Antibody mutations against an ArsR-type helix-turn-helix protein

The target is an HTH arsR-type domain-containing protein from Gemmatimonadota, and the sequence may represent just one domain of it.

Target sequence: MPNTHLVRAIEPAALARAADIIKLLGHAERLKIVEVLENNAATVTEIQDALDLPQAIVSQHLAKMRGCDIVAARRDGNHVYYRIVEPKVHHILNCIRHCDT

Its site spans strand residues A72 to D76 and Y81 to R83, loop residues N39 to A41, D69, V85 and E86, and helical residues including E38, R66, P87, K88 and H90.

The binder is an antibody Fv. Its residues are labelled HC for the heavy chain and LC for the light chain, numbered sequentially along each; unlabelled residues belong to the target.

Starting design: VH: DVQLQESGPSLVKPSQTLSLTCSVTGDSVAEYSWSWIRKFPGNRLEYMGFVSAYRGTKYNPSLKSRISITRDTSKNQYYLDLNSVTTEDTATYYCANDFLDYWGQGTLVTVSA VL: DIVLTQSPATLSVTPGNSVSLSCRASQSVNKLLHWYQQKSHESPRLLIKYASTLESGIPSRFSGSGSGTDFTLSINSVETEDFGMYFCQQDYGRIHTFGGGTKLEIK

The two are predicted to dock like this:
Amino acid sequence: MPNTHLVRAIEPAALARAADIIKLLGHAERLKIVEVLENNAATVTEIQDALDLPQAIVSQHLAKMRGCDIVAARRDGNHVYYRIVEPKVHHILNCIRHCDT
Amino acid sequence: DVQLQESGPSLVKPSQTLSLTCSVTGDSVAEYSWSWIRKFPGNRLEYMGFVSAYRGTKYNPSLKSRISITRDTSKNQYYLDLNSVTTEDTATYYCANDFLDYWGQGTLVTVSA
Amino acid sequence: DIVLTQSPATLSVTPGNSVSLSCRASQSVNKLLHWYQQKSHESPRLLIKYASTLESGIPSRFSGSGSGTDFTLSINSVETEDFGMYFCQQDYGRIHTFGGGTKLEIK
């Protein structure tokens, strides 16, 4: 007798979180920002310089990603540094690098 | 610049709640994320968790539901509560920012009958 | 959880000699690996951030290298103030983790 039961293994909370992350990273500029942050923390100015984007645009993207707990910020003197705090972002970037069209 | 200082009791009895305060100057606990770390006898460090300005808290799974990290933005302080302590919770407790580049001096808490 | 394994557990060295300390991660952490020094009765002190960037105020005899799973802290010409505990720490995962430490002691 064949096994007709399909098993769904991903926990509902993990699936919901992943959906939120994927929705937010469905923007090319936000993907570029997280790529800049992949190996180092950076300030808004450093991200601007790396991507040639206006400060207001970078700040707006960072605010959205902070609100979704994808990046975190800290103050160091007069500078604010951002870093990735969601490990799924690293997995997404690796998938993008290794996927054929 | 940013300074953090732990305060609270140095001795706690088993089964009680360990409660510590971190006082922050030079930055706001209403912003960013703020951490607790502990160092056991034998020099093992354990990250306990953080409170975040945006999405509440995240805790080390090893602490399960025993841990609570909260903040009071009017006092610029954040807190650690660790319930149902045992002698295995004896450690030096540190508060730190989320990036772990600013640390308090640490406070030794001994759990003893 | 991301486990960081430091080796050796203890390293005895004569001042003036150079040493390397190893940290290995149970999975890739990219370059999101940091090194701390902790002397007796002090808080941890950040030495190297993001695998290889020297923190401001740290002597240039300290350096770091590595990416992915294998990381090294090097101390060129160890000085007497360098003795103590050394920890690696990752911030790739959702929760930070630390290595078990290497004790650097005088030979």

All structures and binding effects here are computational predictions, with no experimental measurements. Each mutant is built from and compared with the baseline, the best design so far.

We begin with HC F99→Y + LC D91→W. The phenylalanine rests against A41, R74, Y81 and R83, and the aspartate makes a backbone hydrogen bond with R83. What happens to predicted binding is that it falls sharply. No reliable pose emerges. An added hydroxyl or a bulky ring replacing an acid near R83 could be responsible, but the pair cannot be separated.

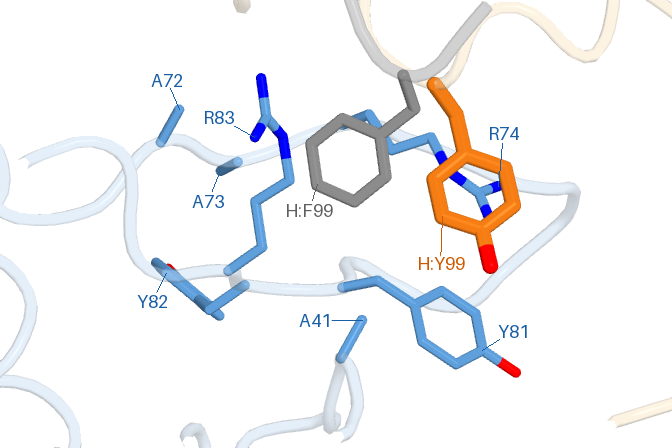
HC F99→Y laid onto the baseline pose near A41, R74, Y81 and R83, with the old side chain gray, the new one orange and target residues blue. The close-ups each come from a single predicted structure, whose polar contacts are dashed; the description keeps to bonds found in a majority of the models.

HC F99→T + LC L32→I changes the same phenylalanine and a leucine that touches N39. This mutant's predicted binding is far weaker than the baseline's. Its placement on the target is uncertain. Threonine may be too small to replace the ring, although isoleucine's different branching could also matter.

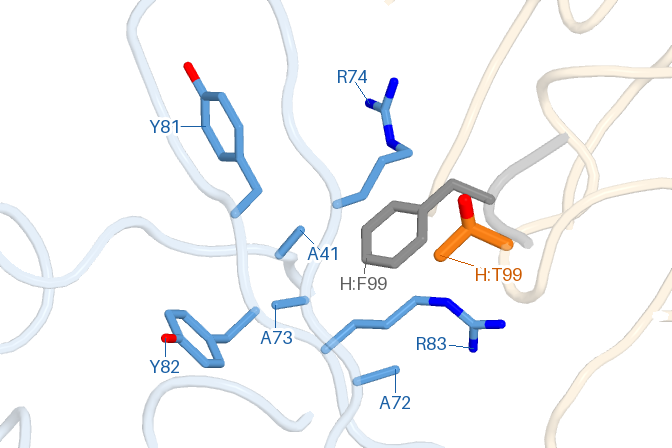
HC F99→T with A41, R74, Y81 and R83.

HC F99→W alters only the ring lying against A41, R74, Y81 and R83. With this mutation, the complex is expected to form about as readily. Tryptophan keeps those neighbours, while HC Y32 loses its hydrogen bond and packing with R75. There seems to be room for a larger ring, with no net benefit here.

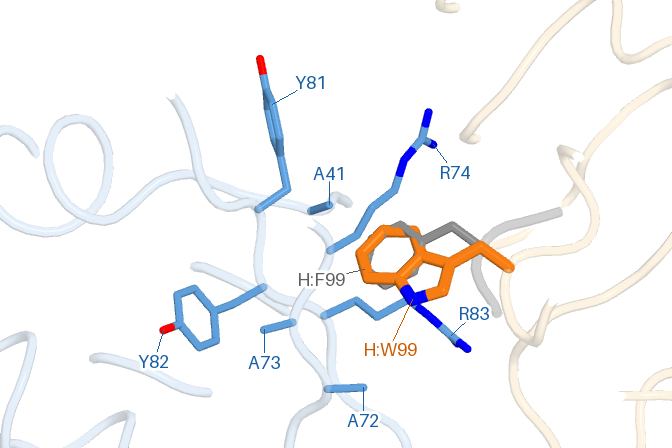
HC F99→W with A41, R74, Y81 and R83.

LC D91→E lengthens the acid that makes a backbone hydrogen bond with R83. Predicted binding goes up, and this mutant becomes the baseline. The glutamate only grazes R83 in this model, so the contacts do not explain the gain.

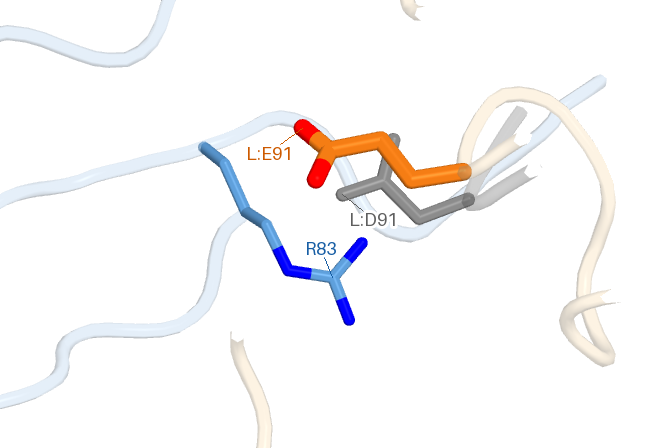
LC D91→E with R83.

HC Y32→R replaces a tyrosine lying along A73, R74 and R75. Here the computed binding is far weaker than the baseline's. The mutant has no dependable pose. A likely reason is that it trades a flat packing surface for a positive charge beside the target's arginines.

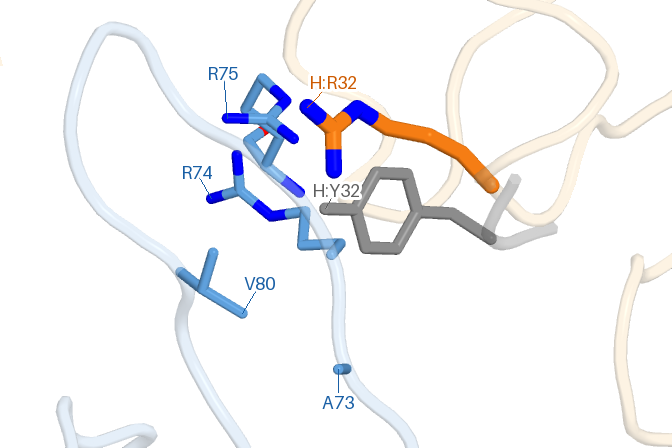
HC Y32→R laid onto the baseline pose near A73, R74 and R75.

HC F99→W returns, now with LC E91 present, and the phenylalanine still contacts A41, R74, Y81 and R83. The complex is predicted to form about as readily as before. Tryptophan meets the same residues, suggesting that either ring serves. The baseline keeps phenylalanine.

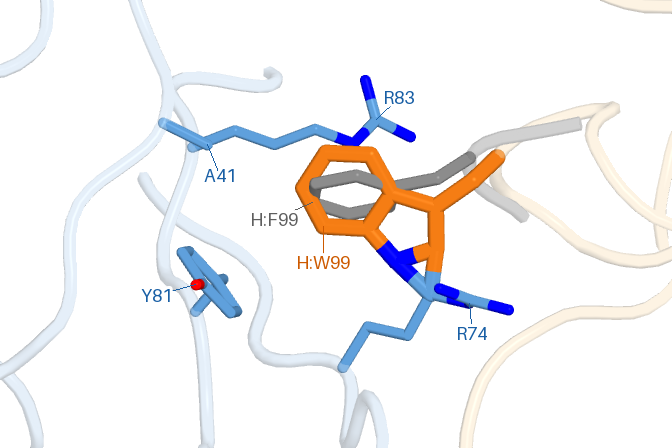
HC F99→W with A41, R74, Y81 and R83.

In HC D27→A + LC R94→H, the aspartate has a salt bridge to R75. The arginine has one to E86 and touches P87, but lies near the positive R17 and K88. Predicted binding drops steeply. Alanine makes no lasting contact, and histidine retains only P87. LC E91 gains a salt bridge to R83, while LC K49 comes near the like-charged R74. The lost charge pairs probably outweigh any relief from repulsion, though their shares are unknown.

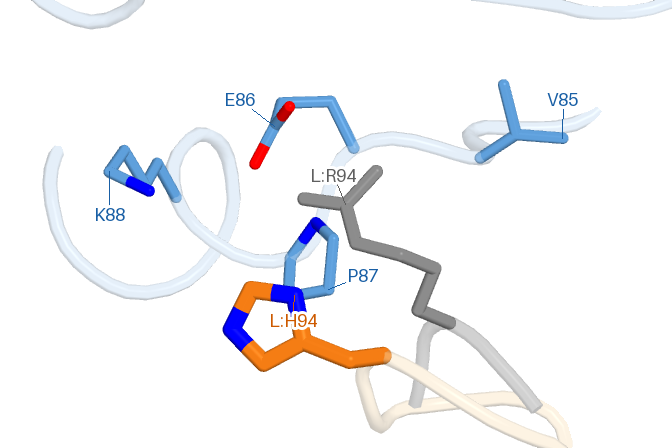
LC R94→H with E86, P87 and K88.

LC N30→L replaces an asparagine that hydrogen-bonds to H90 and the backbone of E38. This mutant's modelled binding is much weaker than the baseline's. Leucine touches H90 but has no polar group for those bonds, which is the likely cost. A salt bridge from LC E91 to R83 appears again without rescuing the design.

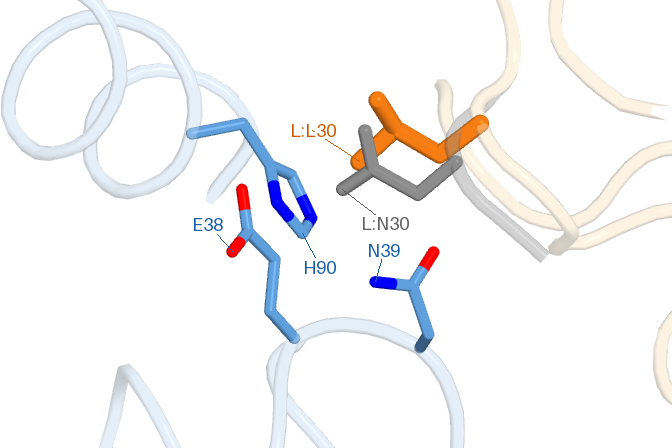
LC N30→L with E38, N39 and H90.

HC Y54→L changes a tyrosine resting against R66. The complex is expected to form about as readily. Leucine also leans on R66, so the aromatic ring appears dispensable. The baseline is unchanged.

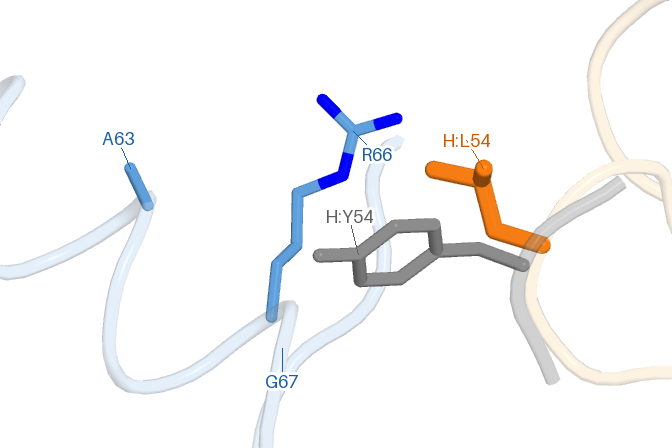
HC Y54→L with A63, R66 and G67.

HC F99→W + LC K31→E combines the ring against A41, R74, Y81 and R83 with a lysine that touches N39 and makes a backbone hydrogen bond to it. Predicted binding goes down. Glutamate preserves the N39 contacts, but tryptophan now meets R74, D76 and Y81, leaving A41 and R83. Since tryptophan alone is neutral, the charge reversal is the likelier cause, perhaps through repulsion from nearby E38.

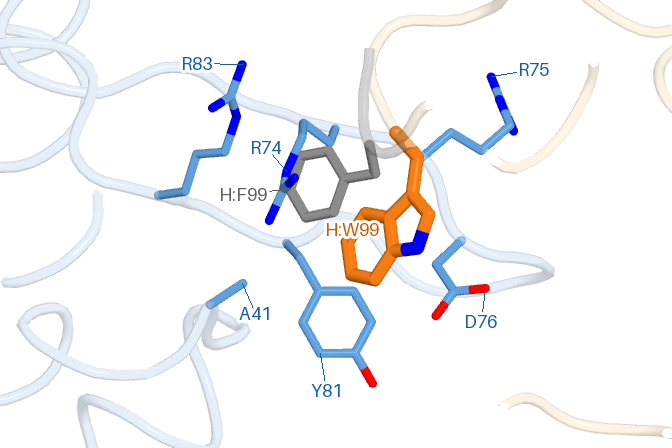
HC F99→W with A41, R74, D76, Y81 and R83.

HC Y54→E revisits the tyrosine against R66. Its predicted binding is stronger than the baseline's, and the mutation is carried forward. Glutamate keeps the packing and adds a salt bridge to R66, while LC R94 no longer sits close to R17. Because leucine brings no gain at this position, the complementary charge is the probable advantage.

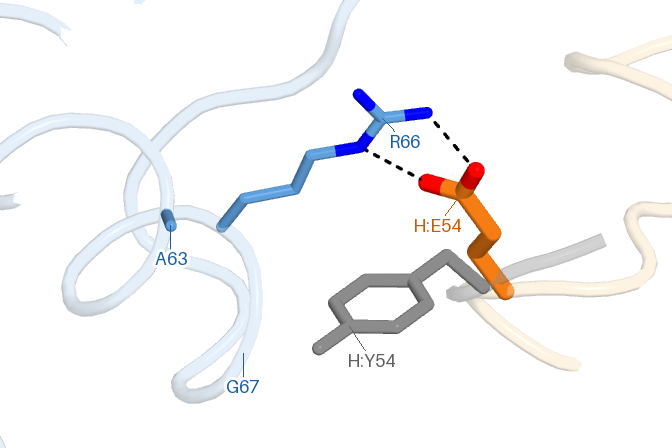
HC Y54→E with A63, R66 and G67.

In HC N97→E + HC F99→W, the asparagine has no stable target contact, and the phenylalanine touches only R74 in the current baseline. The complex is predicted to form more readily, and both mutations join the baseline. Glutamate lies against R74 and forms a salt bridge with it, while tryptophan reaches A41, R74, Y81 and R83. HC D101 also pairs with R74, and HC D98 gains a backbone hydrogen bond with R83. At R75, HC Y32 trades packing for a hydrogen bond to the backbone, and HC D27 loses its salt bridge. Tryptophan's earlier neutrality points toward the new acid, though the two may cooperate.

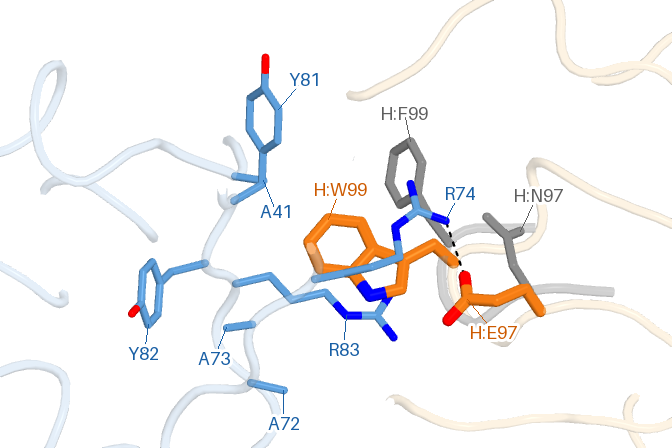
HC N97→E + HC F99→W with A41, R74, Y81 and R83.

HC E97→A removes that glutamate, which touches and pairs with R74, while leaving the tryptophan. Predicted binding decreases. Alanine scarcely reaches R74, and HC D98 loses its backbone hydrogen bond with R83. This single change supports a contribution from the glutamate itself, probably through its charge and reach.

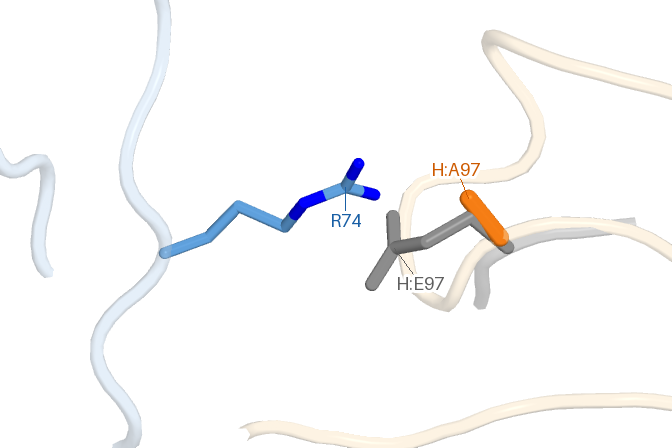
HC E97→A with R74.

In HC R55→N + LC Y92→M, the arginine touches D69 and V85 and forms a salt bridge with D69, despite lying near R83. The tyrosine rests on H90. This mutant's computed binding is weaker than the baseline's. Methionine still meets H90, but asparagine has no persistent contact. The salt bridge from HC E54 to R66 disappears, as does the contact of HC Y32 with A73. Lost charge pairing is a plausible cause, but neither mutation is isolated.

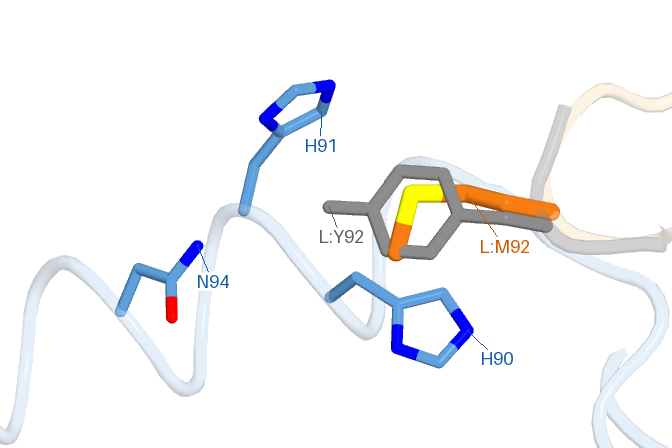
LC Y92→M with H90, H91 and N94.

HC R55→Y + LC Y50→F replaces the same partner of D69 and V85, plus a tyrosine against N40 and A41. The complex is expected to form far less readily. The new tyrosine touches D69 without a salt bridge, and phenylalanine shifts to N39 and N40. LC N30 loses its hydrogen bonds, as does HC Y32, despite added contacts at R75 and Y82. Either the missing charge or the missing hydroxyl may unsettle this polar network.

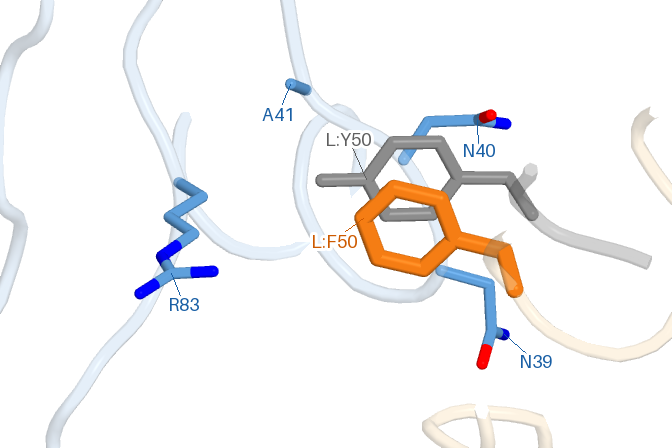
LC Y50→F with N39, N40 and A41.

HC E31→D shortens an acid that has no steady contact with the target. Predicted binding stays about where it is, and the baseline stands. Aspartate makes no steady contact either, which probably explains the indifference.

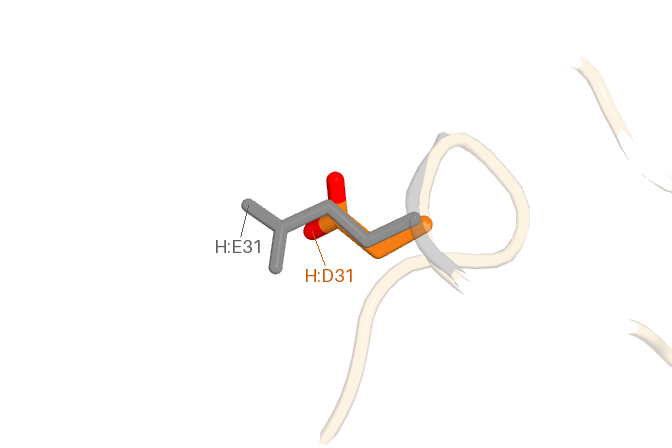
HC E31→D, with no target residue close enough to be drawn.

The best design overall carries HC Y54→E + HC N97→E + HC F99→W + LC D91→E. Its predicted binding is far better than the starting design's, and its interface is modelled with confidence.

Final design: VH: DVQLQESGPSLVKPSQTLSLTCSVTGDSVAEYSWSWIRKFPGNRLEYMGFVSAERGTKYNPSLKSRISITRDTSKNQYYLDLNSVTTEDTATYYCAEDWLDYWGQGTLVTVSA VL: DIVLTQSPATLSVTPGNSVSLSCRASQSVNKLLHWYQQKSHESPRLLIKYASTLESGIPSRFSGSGSGTDFTLSINSVETEDFGMYFCQQEYGRIHTFGGGTKLEIK

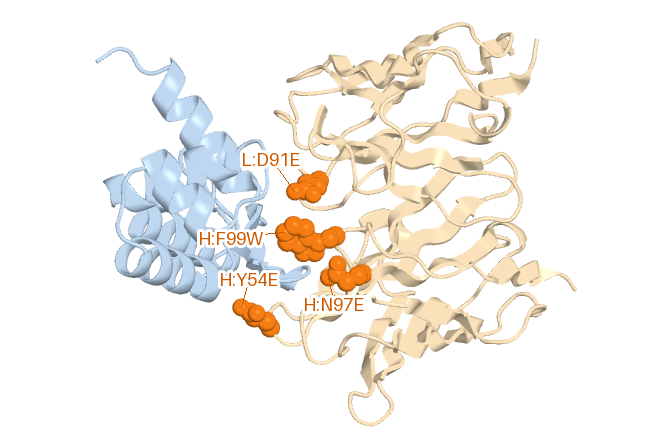
The whole final complex, with the target pale blue, the binder pale orange and side chains that differ from the start as orange spheres.

What the predictions favor against this target is acids facing its arginines: HC E54 at R66, HC E97 and HC D101 at R74, and HC D98 and LC E91 at R83. The glutamates have support from single mutations, although the final salt bridge from LC E91 is absent in the model where that mutation first helps. Between R74 and R83, HC position 99 suits phenylalanine or tryptophan, and HC Y32 supplies a ring along A73 to R75.

Elsewhere the predictions favor a small polar side chain, LC N30, hydrogen-bonding to E38 and H90. They also favor keeping HC R55 opposite D69, LC R94 opposite E86, and LC L32 and LC Y50 along N39 to A41, though that evidence comes from paired mutations. The changes to avoid are arginine at HC position 32, leucine at LC position 30, trimming HC E97 to alanine and, less certainly, an acid at LC position 31. Negative charge appears to help where a target arginine is within reach to pair with it.